# Substitutions in a minibinder against Fibrobacter GreA

The starting design was a helical minibinder of 87 residues that lay with its third and fourth helices against the transcription elongation factor GreA from Fibrobacter. Every structure and every effect on binding described here was predicted by computation, not measured.

Target sequence: MAKTPCTQETYDKLVERYNFLKKIERPRVVDEMEEARKQGDLSENAEYHAAKEMLAHIDLELPKLEDQISNAIIVEFDANSDTVRFGATVTAKNLATKKEVVYQLVSPEGVDPMNGKISFKSPMGAAFMGKKRGETVEVVTPRGKNKFEIVDFK

Starting design: SELEKEHEKVIKRFAEALIKYFKKLGFSEKEIRKVLDKALKLKGDDSKIRQMIKFINDVVKSIKMEPTEDNKDAGENYFYAMAELVN

The two are predicted to dock like this:
């Protein structure tokens, strides 16, 4: 059973989803199913069958969330770190285009490229891991080798 | 499952557009098709399937935008995210 690094934010979202399903949604769906059952004709009761399907989905999702939560290792952010670490928000300058990019290095579950969240295992993320301010890194892309300078991270 | 059917439908619906888009970013057609074929084989992991559907929808939105260096960078990162997800 592999342990997976994750940020506190990602962990909290997993726990929030788990608690919502277990403590709020599942009881609500069970109540709906029981109320539909009181109508007496289960074979033609669309409300009963819809509730039963929702309950089955919840019962499939809950153990998966339990596994994700139990295998998560929260990586605490160290604001005093001299090197780029998991969870860091990195500002890097593309030396060819002179433009700065800002990326946060996250676990696969937290990846959101549109909002600058990239996997620490991705080509860019892996290149930034462990680097110091002022260091130059090379990242190979389909457009060629791109050099970045680590401007700052926090 | 209903999620798996939606997943297959989304990939098949946008496959040609995704291939064209990622080829414009410099990825080989062989690479792109390998990722999409593996994505079609995702089963039994709802969180991965939901994440793949989200990535594809995000890329489809980007296809409609005027190309800039920023959205080319985002497009590359989406391909890497999709490749990691199916690996």
């Amino acid at each position: 059973m592999a342990k997976t690094p994750c940020t506190q934010e990602t962990y909290d979202k997993l726990v929030e989803r788990y608690n919502f399903l277990k403590k709020i949604e599942r009881p609500r769906v069970v109540d709906e199913m029981e109320e539909a059952r009181k109508q007496g004709d289960l074979s033609e009761n669309a409300e009963y069958h819809a509730a039963k399907e929702m309950l089955a989905h919840i019962d499939l999702e809950l153990p998966k969330l339990e596994d994700q939560i139990s295998n998560a290792i929260i990586v605490e952010f160290d604001a005093n770190s001299d090197t780029v670490r998991f969870g860091a928000t990195v500002t890097a300058k593309n030396l060819a285009t002179k433009k700065e990019v800002v990326y946060q290095l996250v676990s696969p579950e937290g990846v959101d490229p549109m909002n600058g969240k990239i996997s620490f295992k991705s080509p860019m993320g892996a290149a930034f891991m462990g680097k110091k301010r002022g260091e130059t890194v090379e990242v190979v892309t389909p457009r060629g080798k791109n050099k970045f300078e680590i401007v700052d991270f926090k | 499952s209903e999620l798996e059917k939606e997943h297959e439908k989304v990939i098949k619906r946008f496959a040609e557009a995704l291939i064209k888009y990622f080829k414009k970013l410099g990825f080989s057609e062989k690479e792109i098709r390998k990722v999409l074929d593996k994505a079609l084989k995702l089963k039994g992991d709802d969180s991965k399937i939901r994440q793949m559907i989200k990535f594809i929808n995000d890329v489809v939105k980007s296809i409609k935008m005027e190309p800039t260096e920023d959205n080319k960078d985002a497009g590359e990162n989406y391909f890497y995210a999709m490749a990691e997800l199916v690996n």

Target residues are marked as such throughout, and unmarked residues belong to the binder. On helix 3, Gln51 hydrogen-bonded to the backbone of GreA Pro108, Lys54 formed a salt bridge with GreA Asp112, and Phe55 rested on GreA Val111. On helix 4, Tyr78 covered the target's Pro113 and Met114, Tyr80 met its Pro123, Glu84 hydrogen-bonded to its Ser119, and both Asp73 and Glu76 paired with its Arg143. Each mutant was made from the current lead and compared with it, beginning with this design.

1. Asp46Lys/Tyr78Leu/Ala81Ile was predicted to be very harmful. The mutant could not be placed reliably on the target, so only the old contacts offered clues. Tyr78 had lain against GreA Pro113 and Met114 and hydrogen-bonded to the latter's backbone, whereas Asp46 and Ala81 had only grazed the target. Losing the tyrosine was a plausible cause, though the three substitutions could not be separated.

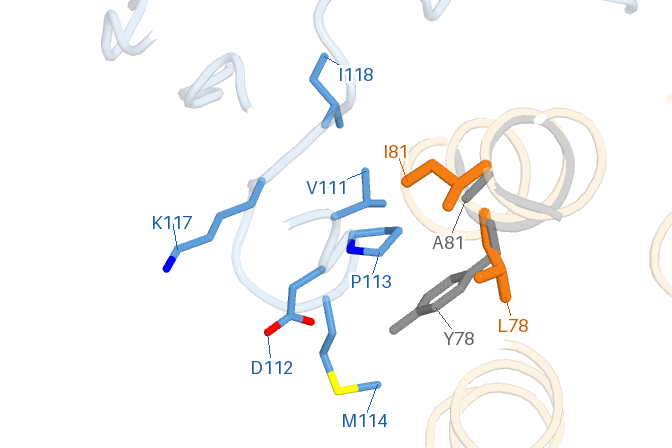
Tyr78Leu and Ala81Ile near GreA Val111, Pro113 and Met114, with old side chains in gray, new ones in orange and target residues in blue. In every panel, a dashed line is a polar contact in that particular model; only those that persist from model to model count as bonds in the text.

2. Tyr80Lys, on its own, was also predicted to be very harmful, and again no dependable binding arrangement emerged. The tyrosine had leaned on GreA Pro123. A proline ring offers nonpolar surface and nothing to balance a charge, so this site probably suited lysine poorly.

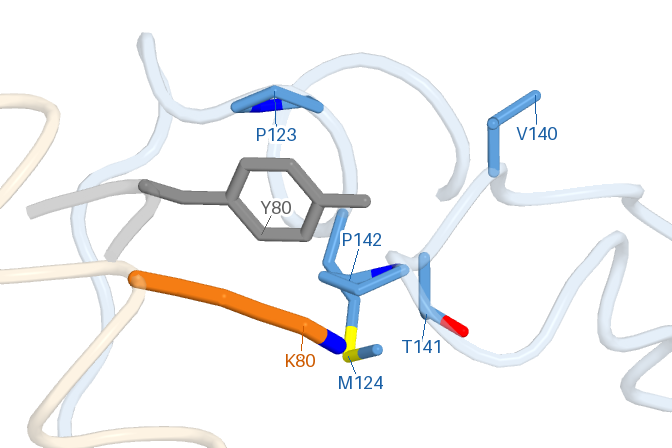
Tyr80Lys beside GreA Pro123, Met124 and Val140.

3. Arg13Asp/Gly26Lys/Ser62Ile was predicted to be helpful and became the current lead. Gly26 had scarcely reached GreA Pro142, but Lys26 lay along both that proline and GreA Arg143. Ile62 turned the serine's glancing contact with GreA Met114 into nonpolar packing, while position 13 had no lasting contact before or after. Elsewhere, Leu25 met GreA Arg143, Asp46 paired with GreA Arg17 and Gln51 touched GreA Glu109, although Asn77 and Tyr78 lost hydrogen bonds. Added packing was the likely benefit, but no single substitution could take the credit.

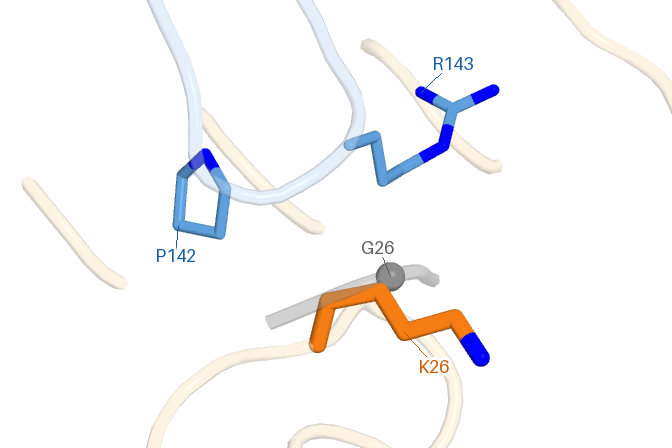
Gly26Lys next to GreA Pro142 and Arg143.

4. Leu25Glu/Asp46Tyr/Glu76Gln was predicted to be harmful. Glu25 gained a salt bridge to GreA Arg143, and Tyr46 exchanged the bridge to GreA Arg17 for packing against GreA His57 and Leu60. However, Glu76 had hydrogen-bonded to the target's Thr141 and paired with its Arg143, and Gln76 only brushed them. Glu69 lost its bridge to that arginine too. The new contacts may not have repaid these losses along helix 4.

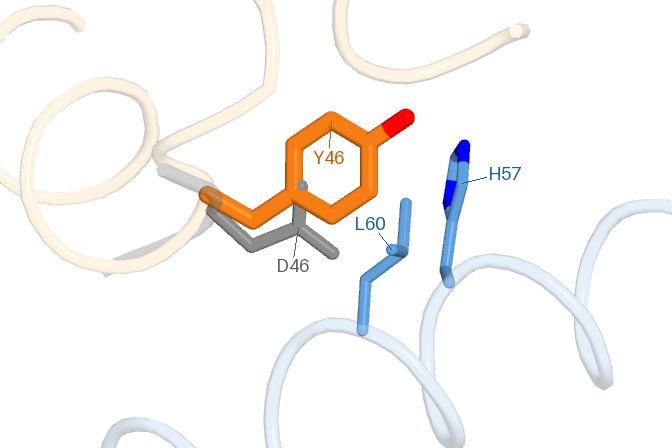
Asp46Tyr with GreA His57 and Leu60.

5. Tyr80Val was predicted to be harmless, with no real gain, so the current lead stayed. Valine made only faint contact with GreA Ser122 and Pro123. Asn77 and Tyr78 recovered their hydrogen bonds, while the contacts recently gained by Leu25, Asp46 and Gln51 lapsed. The aromatic ring thus appeared dispensable, suggesting that mutant 2 had suffered more from introducing lysine than from removing tyrosine.

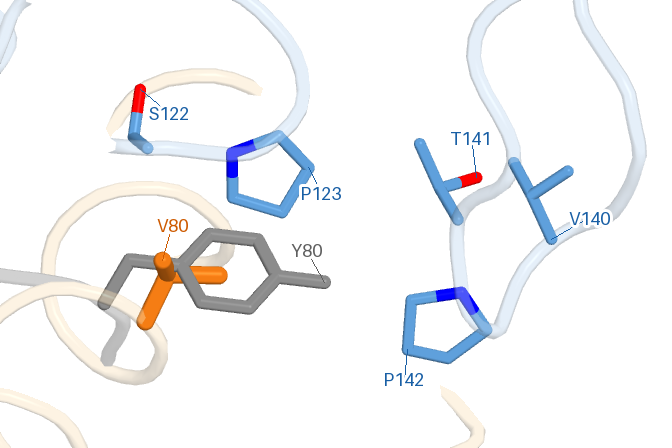
Tyr80Val near GreA Ser122 and Pro123.

6. Taken alone, Asp46Tyr was predicted to be harmless and was not kept. The aspartate had paired with GreA Arg17 but also sat near the like charge of GreA Glu61. Tyrosine instead lay against the target's His57 and Leu60 and hydrogen-bonded to the histidine, apparently an even trade. This pointed to Leu25Glu, Glu76Gln or the combination as the trouble in mutant 4.

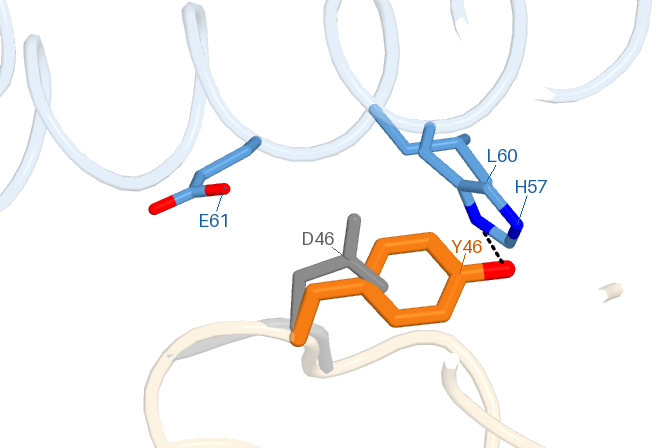
Asp46Tyr alongside GreA His57, Leu60 and Glu61.

7. The prediction for Lys72Trp was harmful. Lysine had rested against GreA Arg143 despite their shared positive charge, and tryptophan kept the contact without the repulsion. Yet Glu69 lost its salt bridge to that arginine, Asp46 lost its bridge to GreA Arg17, and Gln51 left GreA Glu109. The large indole may have disturbed the surrounding fit, since its own contact did not explain the decline.

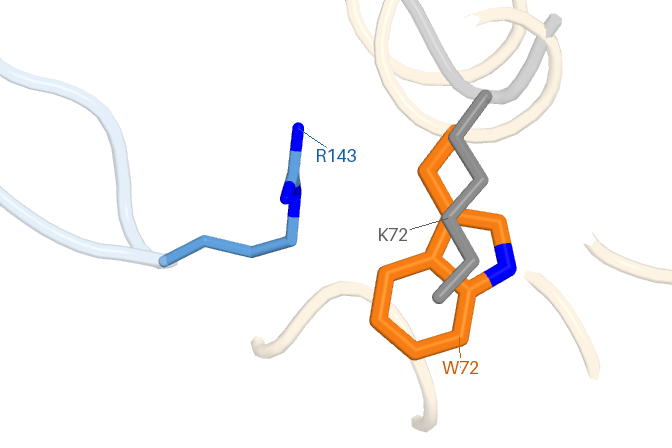
Lys72Trp beside GreA Arg143.

8. Asn77Leu came out as harmless in the prediction and was not adopted. Leucine, close to asparagine in size, retained the packing against GreA Pro113 and Ile118 and added GreA Tyr103. Tyr78 regained its hydrogen bond, but Gln51, Ala74 and Ala81 lost packing contacts. This largely nonpolar patch seemed to accept either side chain.

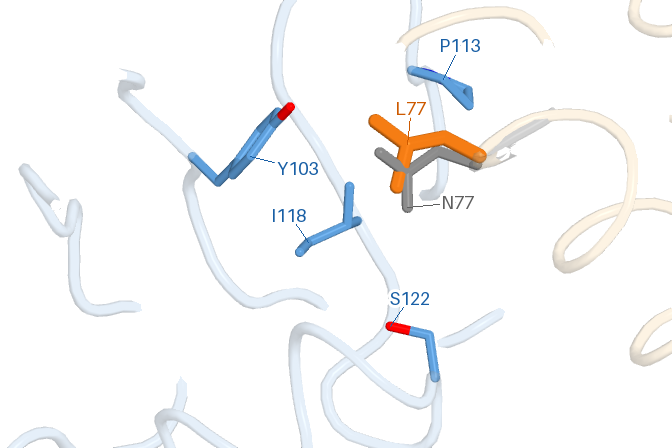
Asn77Leu among GreA Tyr103, Pro113 and Ile118.

9. Val35Ile/Asp70Glu/Lys72Ile was predicted to be harmless, leaving the current lead in place. Position 35, on helix 2, made no persistent target contact with either residue. Glu70 failed to keep the aspartate's salt bridge to GreA Lys99, while Ile72 stayed against GreA Arg143 and removed the like charge. These effects may have cancelled, or each may have mattered little.

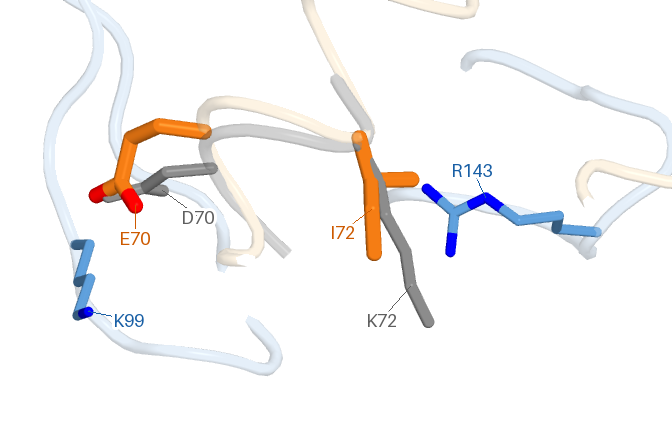
Lys72Ile and Asp70Glu with GreA Arg143 and Lys99.

10. Lys26Glu/Asp45Trp/Tyr78Trp was predicted to be very harmful, and no trustworthy model of the complex resulted. All three original residues had touched the target: Lys26 at its Pro142 and Arg143, Asp45 at its Lys64, and Tyr78 at its Pro113 and Met114. As in mutant 1, replacing Tyr78 coincided with a severe loss, though the accompanying substitutions could also have been responsible.

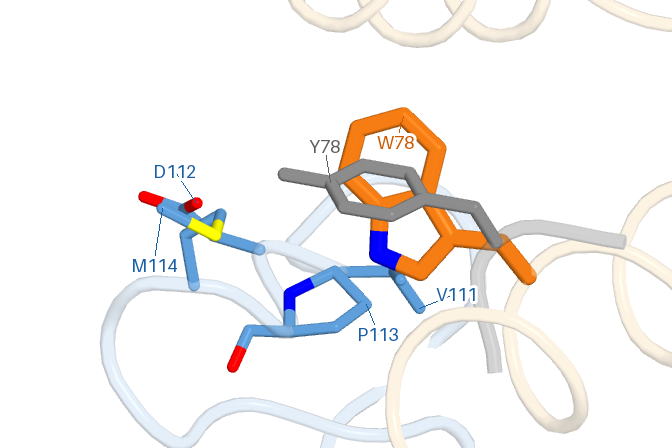
Tyr78Trp near GreA Val111, Asp112, Pro113 and Met114.

11. Asp73Ile was predicted to be helpful and was carried forward. It gave up a salt bridge to GreA Arg143 for light contacts with the target's Asn94, Tyr103, Met124, Arg143, Asn146 and Phe148. These partly nonpolar surroundings may have suited isoleucine better than a carboxylate, which is costly to strip of water, particularly as Glu69 and Glu76 still paired with the arginine. Glu69 also reached GreA Thr97 and Tyr78 recovered its hydrogen bond, while Gln51, Ala74 and Ala81 lost some packing.

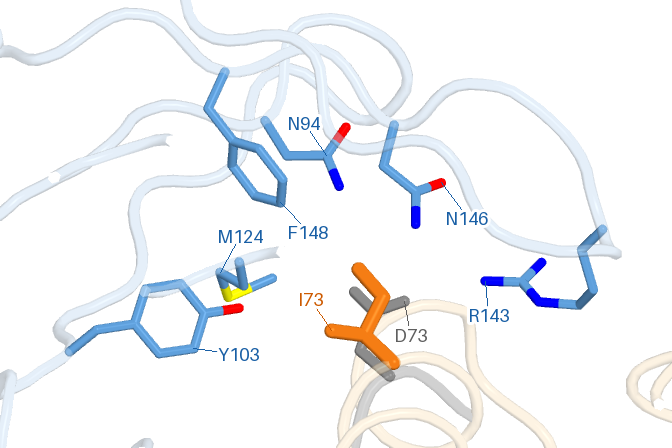
Asp73Ile among GreA Asn94, Tyr103, Met124, Arg143, Asn146 and Phe148.

12. Ala74Leu, too, was predicted to be helpful, and this mutant became the current lead. Alanine had hardly reached GreA Pro113, whereas leucine settled against both GreA Pro113 and Met114. The longer side chain probably extended the hydrophobic cover that Ile62 and Tyr78 already gave this loop. Gln51 gained a hydrogen bond to the backbone of GreA Val111 and Ile73 closed onto GreA Asn146, although Asp70 lost its bridge to GreA Lys99.

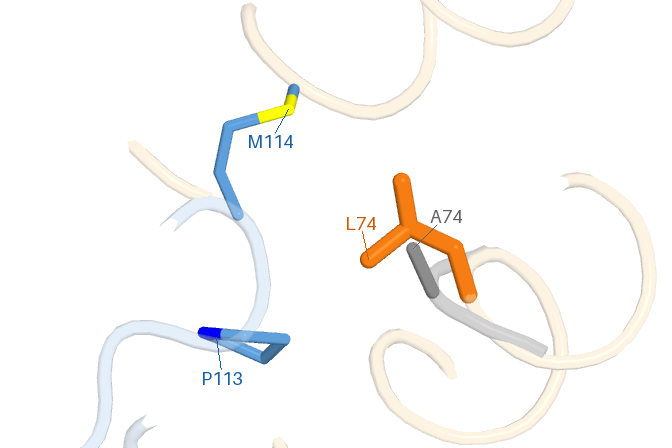
Ala74Leu next to GreA Pro113 and Met114.

13. Lys72Tyr was predicted to be harmless and was not retained. Tyrosine lay against GreA Arg143 as lysine had, and Met65 picked up a contact with GreA Met114. As in mutant 9, removing the positive charge brought no net benefit, so the repulsion was probably minor. Tolerance of this ring also suggested that tryptophan's problem had been its size or shape.

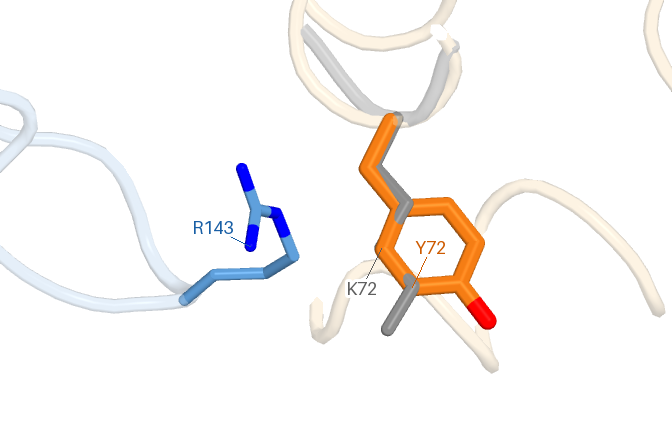
Lys72Tyr beside GreA Arg143.

14. For His7Gly/Lys43Met/Gln51Met the prediction was again harmless, and the current lead stood. Position 7 had no sustained target contact either way, and Met43 lost only a faint one with GreA Lys64. Met51 replaced hydrogen bonds to the backbone of GreA Pro108 and Val111 with packing against GreA Glu109, so those bonds appeared replaceable.

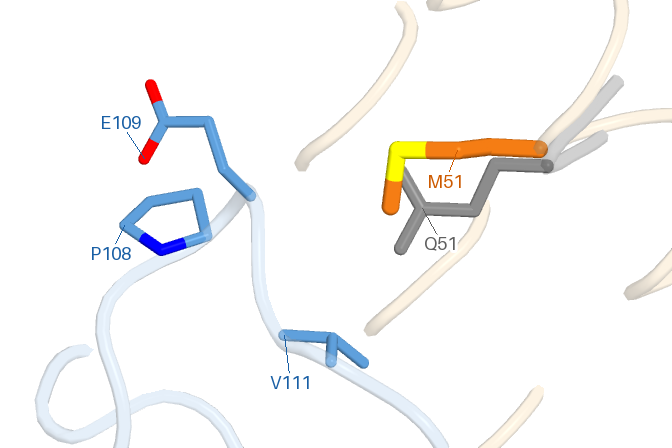
Gln51Met near GreA Pro108, Glu109 and Val111.

15. Lys54Arg/Glu76Arg/Tyr80Ser was predicted to be harmful. Arg54 preserved the salt bridge to GreA Asp112 and added a hydrogen bond to the backbone of GreA Val111. Arg76 still touched the target's Thr141, but lost the glutamate's hydrogen bonds to GreA Thr141 and Asn146 and its bridge to GreA Arg143. Ser80 only skimmed GreA Pro123, and Leu25, Lys72 and Ile73 lost packing. Charge reversal beside the target arginine was a likely contributor, consistent with mutant 4, though it was not tested alone.

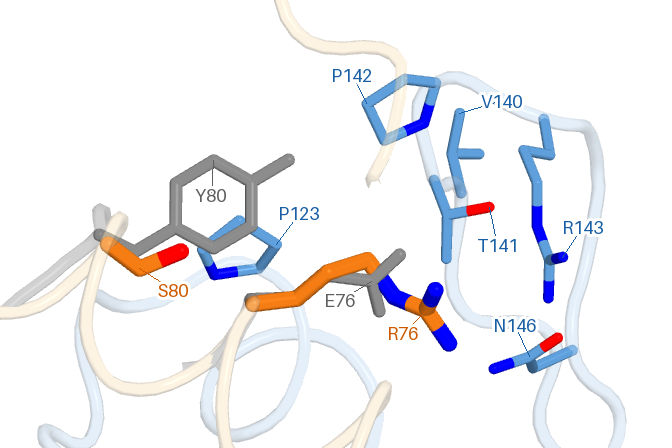
Glu76Arg and Tyr80Ser with GreA Pro123, Thr141, Arg143 and Asn146.

16. Ile73Glu/Leu74Trp/Tyr78Ile was predicted to be harmful. Glu73 left GreA Asn146 and hydrogen-bonded to GreA Tyr103, but brought a charge against that ring and GreA Met124. Leu74 and Tyr78 had each spanned the target's Pro113 and Met114, whereas Trp74 held only the methionine and Ile78 only the proline, without the backbone hydrogen bond. Thinner cover of the loop and the return of an acid at position 73 may both have contributed.

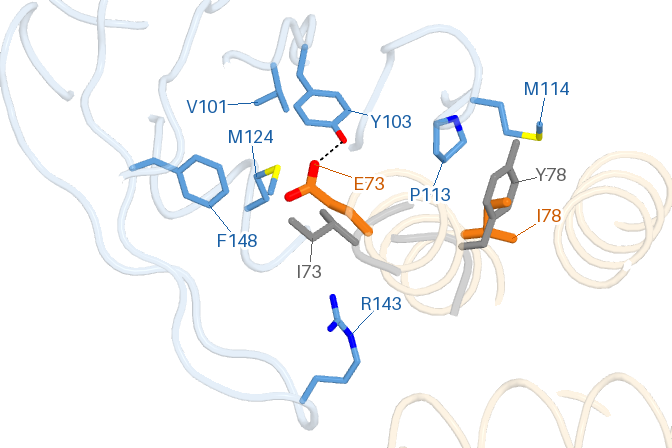
Ile73Glu and Tyr78Ile among GreA Tyr103, Pro113, Met114 and Met124.

The best design overall was mutant 12, which carried Arg13Asp/Gly26Lys/Ser62Ile/Asp73Ile/Ala74Leu relative to the start. It was predicted to be far better than the starting design, and its interface was modelled with confidence.

Final design: SELEKEHEKVIKDFAEALIKYFKKLKFSEKEIRKVLDKALKLKGDDSKIRQMIKFINDVVKIIKMEPTEDNKILGENYFYAMAELVN

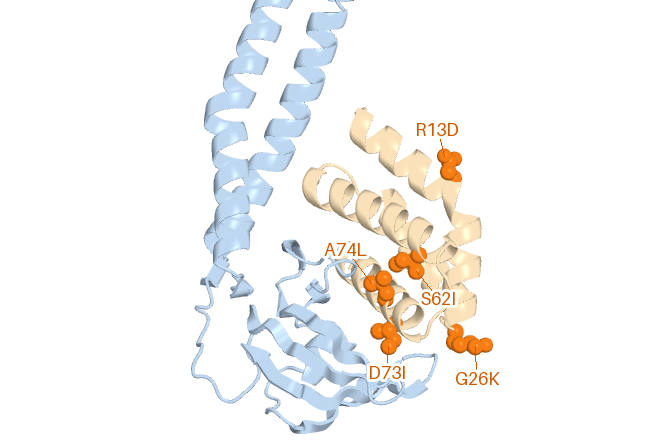
The whole final complex, with GreA in pale blue, the binder in pale orange and side chains that differ from the start as orange spheres.

The predictions favored a binder that covered the target loop from Val111 to Met114 with nonpolar side chains. Phe55, Ile62, Leu74 and Tyr78 supplied that cover, with Lys54 pairing with GreA Asp112. Leucine at position 74 and isoleucine at 73 had the clearest support, since each helped as a single substitution. Tyrosine looked best at 78, where it combined packing with a hydrogen bond: every mutant that replaced it fared worse, although all carried other changes.

Around GreA Thr141 to Arg143, the predictions favored keeping glutamate at binder position 76, with the same caveat, supported by the Glu69 salt bridge and packing from Leu25, Lys26 and Phe27. Binder positions 46, 51, 70 and 77 accepted the alternatives noted as harmless, while 72 tolerated isoleucine or tyrosine and 80 tolerated valine. The choices to avoid were lysine at 80 and tryptophan at 72, and probably also an acid at 73 or the loss of the acid at 76.